Mutating a nanobody against ribosomal protein bS6

The target is the small ribosomal subunit protein bS6 from Bacteroidota.

Target sequence: MKRHYETVFILTPVLSQIKVEETVEKIQNFLKEKNAMVEYHESWGLKKLAYSINNKTTGYYELIQFQIDYTKASKNKNIISDLDLNFKRDEKVIRFLTVKLDKYALVYAKNRIQKIKSFKIDNYDR

Starting nanobody, numbered sequentially rather than by an antibody scheme: DVQLVESGGGLVQAGGSLRLSCAASGFTFDDPIEYWGRQAPGKGREWVSDINPNNGDTYYASSVKGRFTISRDNAKNTLYLQMNNLKPEDTALYYCVKHRQLSDGLYEKVWGQGTQVTVSS

Modelled complex:
Amino acid sequence: MKRHYETVFILTPVLSQIKVEETVEKIQNFLKEKNAMVEYHESWGLKKLAYSINNKTTGYYELIQFQIDYTKASKNKNIISDLDLNFKRDEKVIRFLTVKLDKYALVYAKNRIQKIKSFKIDNYDR
Amino acid sequence: DVQLVESGGGLVQAGGSLRLSCAASGFTFDDPIEYWGRQAPGKGREWVSDINPNNGDTYYASSVKGRFTISRDNAKNTLYLQMNNLKPEDTALYYCVKHRQLSDGLYEKVWGQGTQVTVSS
């Protein structure tokens, strides 16, 4: 049984690019060590995006999509909770969200990747 | 707006003990306070301990394991950190963290102002 997830995390804007890359690599390596398959990664760079009228977050925005095959990794059923703990314990991460993609959200996520690859879609704050 | 207020810091001799408290001021109690961090002079912030608000499981950084104990009083909405056998390297500003869920589902960290702990040899 395969399940698909998307995580978005925002890193403090005071980081050097090297530290941003190190943090992203840490998260990707964590997923790989847990036998999750990273399907897509996108860095949005330093952004100041509004997610509500009164709240703006400046930071380095990172998106990772990955899949977990629960039929192959029975001892890895805690991967999502362990990922969230990694974010909570990493002082460089100021905001995060991990969501399970249902069949409709998965269709929308795949369509967005196709558009990005084909047409260089530059707006991701939907 | 919610503010986190830490207390219980101070000057203590090496080998001594302190108990830190953290409480939320303001309206909401929806998101639990679950996390202690610290920042030593001239250094970055680091995770010290957290507690799972659902099942009560506790977790510690290797540098404090066996010496520090995190606990939570749900009735008072208060987070505690019992620090025993303190060492000079524990000298830091100690702060608590709450994860607040925003309207779009994102979690953001809310930090307290911190309470100073100074351990003298």

All structures and outcomes here are computed predictions, untested by experiment.

Round 1. Is binding to the target enhanced by I33F together with H99N? Prediction: Yes, greatly enhanced. In the binder's CDR1, I33 has no lasting contact, whereas the larger F33 lies against the target's helical residues L85, K88 and R89. In CDR3, N99 rests on target K88 as histidine does, but adds a hydrogen bond to its backbone. Elsewhere, binder D31 gains a salt bridge to K88, while Y35, L102 and K109 lose some packing. The ring, the amide or both may be responsible, and the pair carries forward as the current lead.

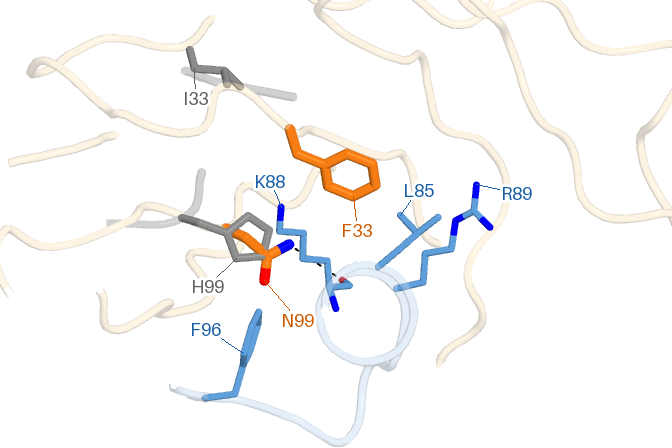
I33F and H99N beside target L85, K88, R89 and F96, with old side chains gray, new ones orange and target residues blue. The close-ups each come from a single predicted structure, whose polar contacts are dashed; only those that persist from model to model count as bonds in the text.

Round 2. Would N55S with N99M strengthen the binder's grip? Prediction: No, the grip weakens. Position 55, in CDR2, makes no stable contact with either side chain. M99 touches target K88 and F96, but its nonpolar side chain cannot keep the hydrogen bond to the K88 backbone. That loss is a plausible cause, though this round cannot separate the mutations.

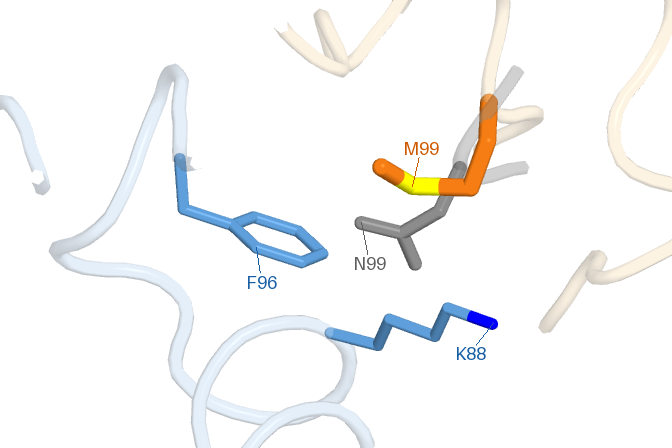
N99M beside target K88 and F96.

Round 3. Does the K109Y variant retain less affinity than the current lead? Prediction: Yes, far less. K109, in CDR3, hydrogen-bonds to the backbone of target F87, K88, D90 and V93, where a helix gives way to a loop, and its main chain pairs with that of target I94. Lysine's charged tip suits a cluster of carbonyl oxygens in a way that a bulky, neutral ring presumably cannot. With tyrosine, the binder cannot be placed reliably on the target.

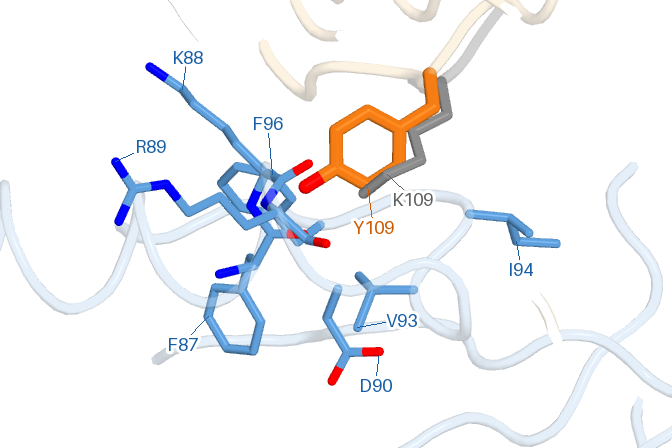
K109Y laid onto the current lead's pose, near target F87, K88, D90, V93 and I94.

Round 4. Will the target be bound less tightly after L106R and K109H? Prediction: Yes, much less tightly. In the current lead, L106 of CDR3 leans on target R95 and F96, so arginine might bring like charges together. Histidine at 109 is shorter than lysine and mostly uncharged, so it probably cannot serve the same backbone oxygens. No dependable pose emerges, leaving each mutation's share unknown.

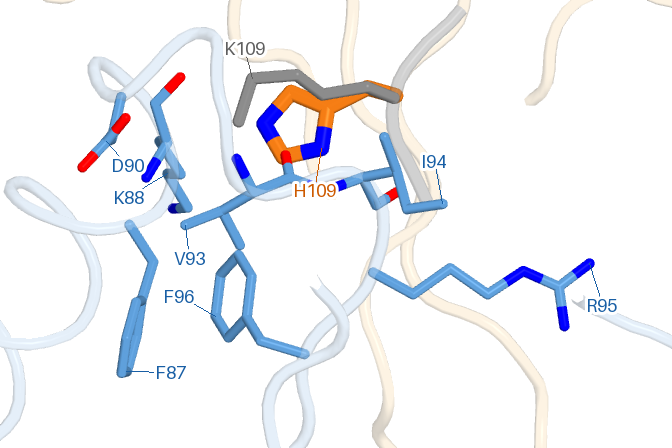
K109H superimposed on the current lead's pose, near target F87, K88, D90 and V93.

Round 5. If the D50S variant were built, would it beat the current lead at binding? Prediction: Probably not; it would fall short. D50, in CDR2, forms a salt bridge with target R89. The small, neutral serine only grazes that arginine, and binder W47 loses its packing against it too. The acid appears both to balance the charge of R89 and to hold it beside the tryptophan.

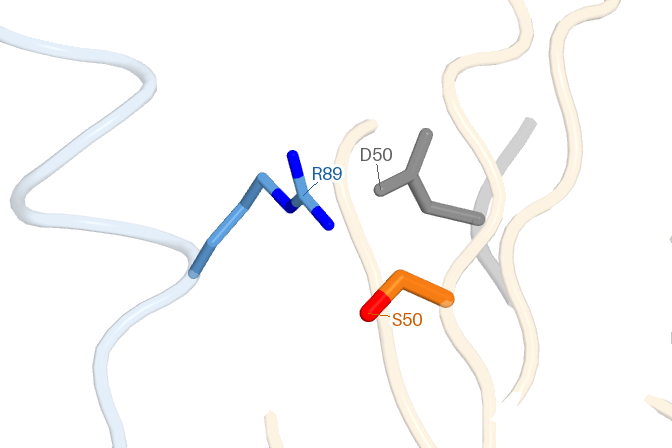
D50S beside target R89.

Round 6. Is binding worse or better with K109Q? Prediction: Far worse. Glutamine is flexible and can donate hydrogen bonds, yet no convincing complex is found once it replaces the lysine that ties down the target's backbone. Because even this unbulky substitute fails, the site seems to need lysine's positive charge, its reach, or both.

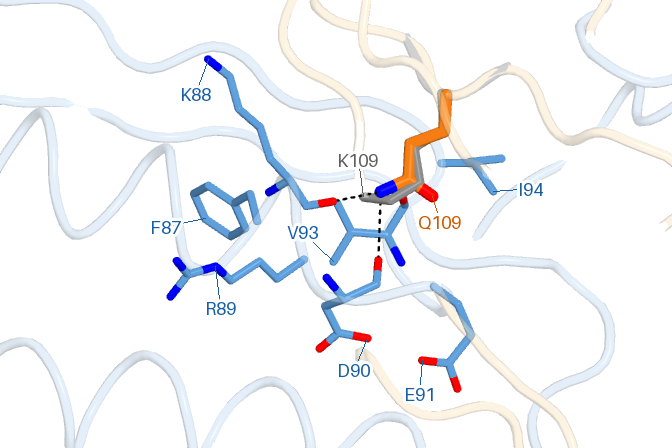
K109Q among target F87, K88, D90, E91 and V93.

Round 7. Does D104E enhance binding to the target? Prediction: Yes, binding is enhanced. Either acid at this CDR3 position only brushes target L97, and the differences lie elsewhere. Binder G105 gains a main-chain hydrogen bond with target T98, binder E108 meets target I53, and binder W111 meets target N54, while binder L106 leaves target F96. Glutamate may help indirectly, by letting the loop settle along the target's strand. This variant becomes the current lead.

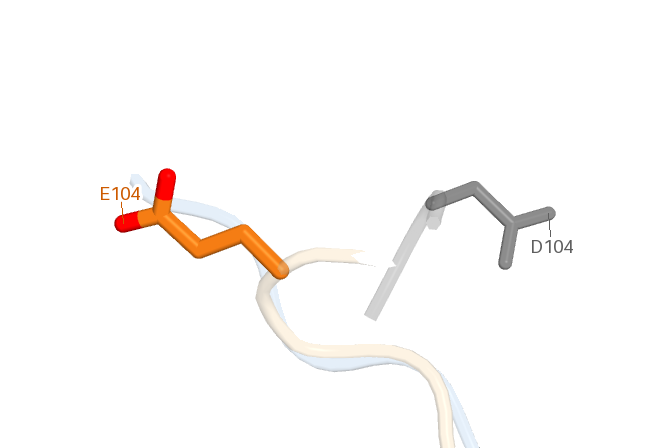
D104E with the earlier binder laid onto the new pose and no target residue near enough to draw.

Round 8. Would N99L tighten the binder's hold on the target? Prediction: No, it loosens the hold. Leucine is close to asparagine in size and sits against target K88 and F96, but it gives up the hydrogen bond to the K88 backbone. Binder F33 and Y107 also lose contact with target R89 and K88 respectively, and binder E108 loses its hydrogen bond to target Y51. As with methionine, extra nonpolar contact seems a poor exchange for a well-placed amide.

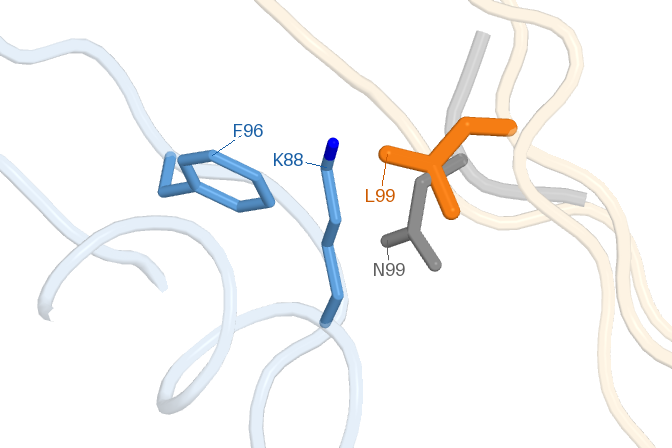
N99L next to target K88 and F96.

Round 9. Does a variant with G105H and K109I retain less affinity than the current lead? Prediction: Yes, much less. Histidine could restrict the CDR3 backbone where glycine bonds to target T98, while isoleucine has no polar tip to offer the oxygens that K109 engages. The variant's placement is too uncertain to read contacts from. The result matches the other lysine replacements, so it says little about G105H alone.

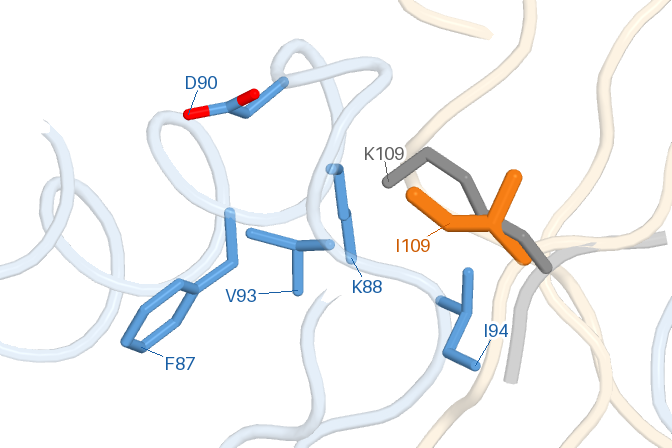
K109I laid onto the current lead's pose, with target F87, K88, D90, V93 and I94.

Round 10. Will the target be held less tightly after D50Q and Y107E? Prediction: Yes, far less tightly. D50Q removes the charge that pairs with target R89. Y107E, in CDR3, puts an acid in place of a tyrosine that lies against target K88 and F96 and shares a main-chain hydrogen bond with F96. Either change could be costly, and there is no trustworthy pose to show which matters more.

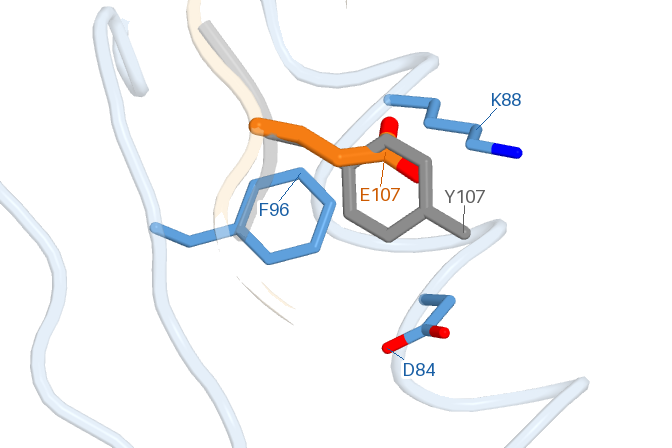
Y107E near target D84, K88 and F96.

Round 11. Assuming the N99D variant were built, would it bind better than the current lead? Prediction: Probably not; it would trail. Aspartate keeps asparagine's shape and its contact with target K88, but has no donor for the backbone hydrogen bond, and no salt bridge appears in exchange. Binder F33 also parts from target R89, and binder E108 from target Y51. The lost hydrogen bond is common to methionine, leucine and aspartate, which makes it the likeliest explanation.

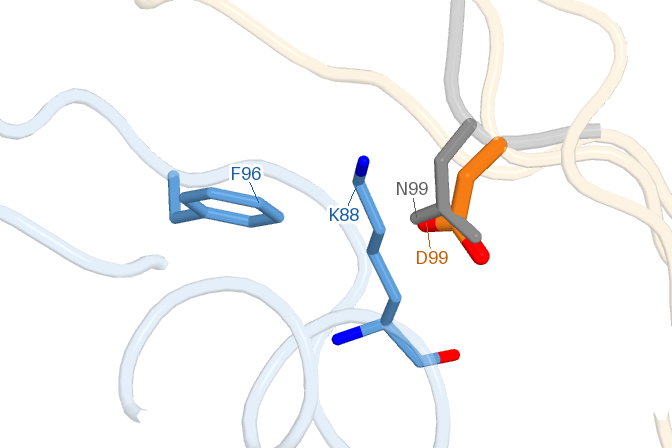
N99D alongside target K88 and F96.

Round 12. Is binding worse or better with N54R and Y59N? Prediction: Neither; it is about unchanged. In the binder's CDR2, N54 hardly reaches target S81, whereas R54 forms a salt bridge with target D82. Meanwhile, shrinking binder Y59 to asparagine leaves little of its packing on target R89. A gain and a loss may cancel, or neither may matter much. The current lead keeps neither mutation.

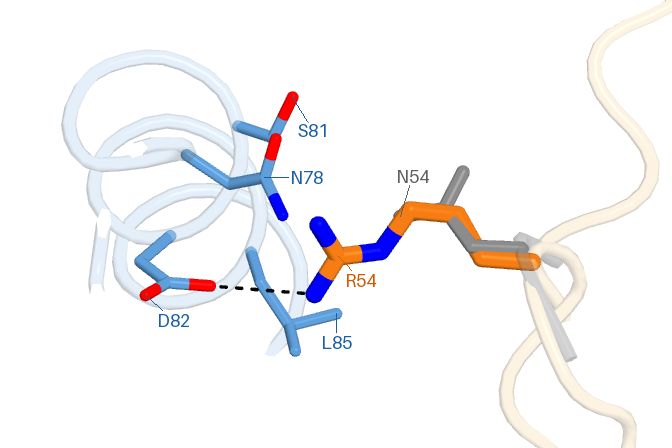
Binder mutation N54R near target N78, S81, D82 and L85.

Round 13. Is binding enhanced by Y107Q? Prediction: No, diminished. Glutamine preserves the main-chain hydrogen bond and the packing with target F96, but not tyrosine's contact with target K88. Nearby, binder G105 loses its bond to target T98, and binder E108 comes away from target Y51. The ring probably helps by spanning helix and strand, steadying the neighboring stretch of CDR3.

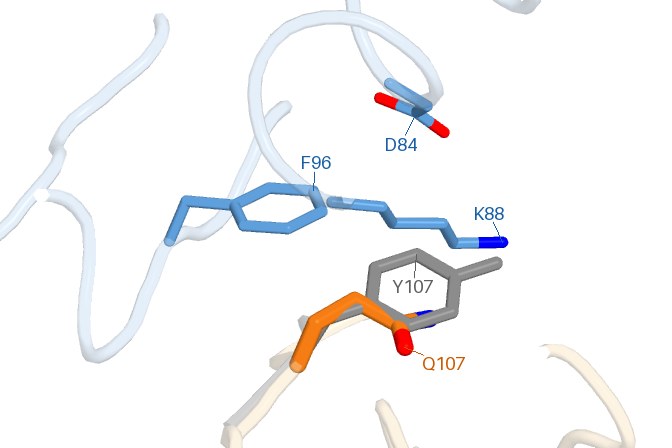
Y107Q beside target D84, K88 and F96.

Round 14. Would F33Y with E108W strengthen the grip on the target? Prediction: No, the grip weakens sharply. Y33 stays on target L85 and K88 but loses R89. E108 forms a salt bridge with target R95 and a hydrogen bond with target Y51, and nestles against both and I53. Tryptophan retains only the packing on R95, and binder W111 loses touch with target N54. Removing the acid looks costly, although the added hydroxyl at 33 may contribute.

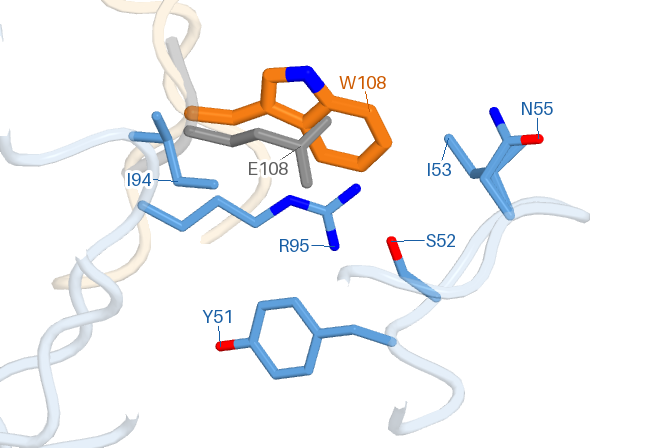
E108W among target Y51, I53, I94 and R95.

Round 15. Does the F33W variant retain less affinity than the current lead? Prediction: No, about the same. Tryptophan covers target L85 and K88 and, like tyrosine, gives up R89. That contact therefore seems dispensable, which hints that E108W does most of the harm in round 14, without proving it. The larger ring brings no clear benefit, so F33 stays.

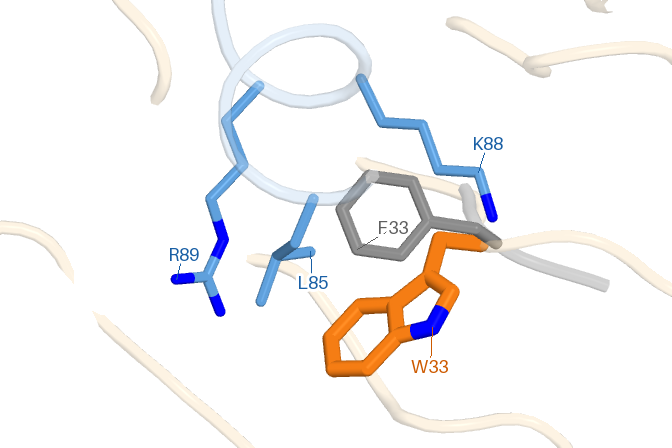
F33W against target L85, K88 and R89.

Round 16. Will the target be bound less tightly after D31S? Prediction: No, more tightly. D31, in CDR1, has a salt bridge with target K88, while S31 makes no persistent contact, so the contacts do not explain the gain. In general, an exposed salt bridge can be worth little, because both partners must shed water to form it. D31S joins the current lead.

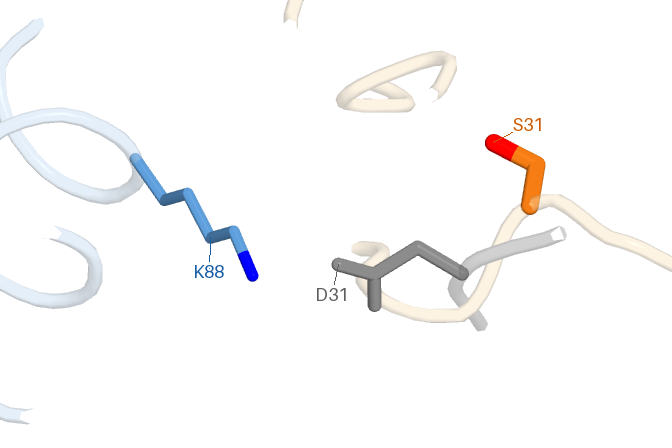
D31S near target K88.

The best design overall carries D31S, I33F, H99N and D104E, and is predicted to bind far better than the start, with a confidently modelled interface.

Final sequence: DVQLVESGGGLVQAGGSLRLSCAASGFTFDSPFEYWGRQAPGKGREWVSDINPNNGDTYYASSVKGRFTISRDNAKNTLYLQMNNLKPEDTALYYCVKNRQLSEGLYEKVWGQGTQVTVSS

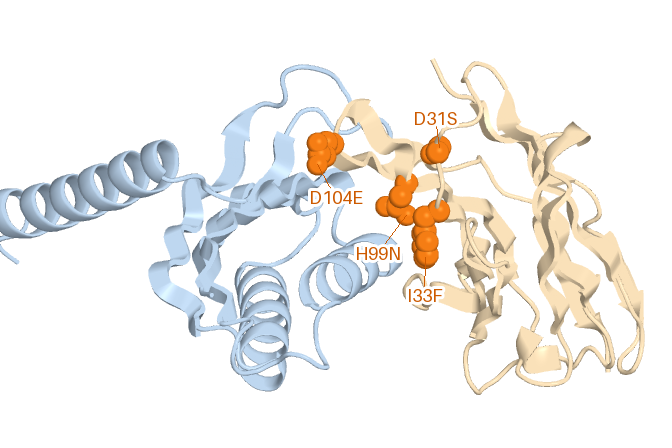
The whole final complex, with the target pale blue, the binder pale orange and side chains that differ from the start as orange spheres.

The predictions favor a binder that satisfies the target's backbone where its helix ends. Lysine at binder position 109 is the clearest preference, since every variant without it loses a reliable pose. Asparagine at 99 adds a hydrogen bond to the backbone of target K88, and nonpolar or acidic replacements fare worse.

Along the target's helix, they favor phenylalanine or tryptophan at binder position 33, and aspartate at 50 to pair with target R89 beside binder W47. Along the strand, CDR3 does best with tyrosine at 107 spanning target K88 and F96, and with glutamate at 108 meeting target R95 and Y51, though the latter is never varied alone. The main chains of binder G105 and Y107 bond to that strand. Binder Y35, R45 and Y95 surround target E91, but no round tests them.

At the binder's margins, glutamate at 104 and serine at 31 are preferred despite little or no direct contact. The predictions argue against neutralizing binder K109 or D50, removing the ring at 107, trading well-placed polar groups for hydrophobic bulk, or assuming that every salt bridge helps.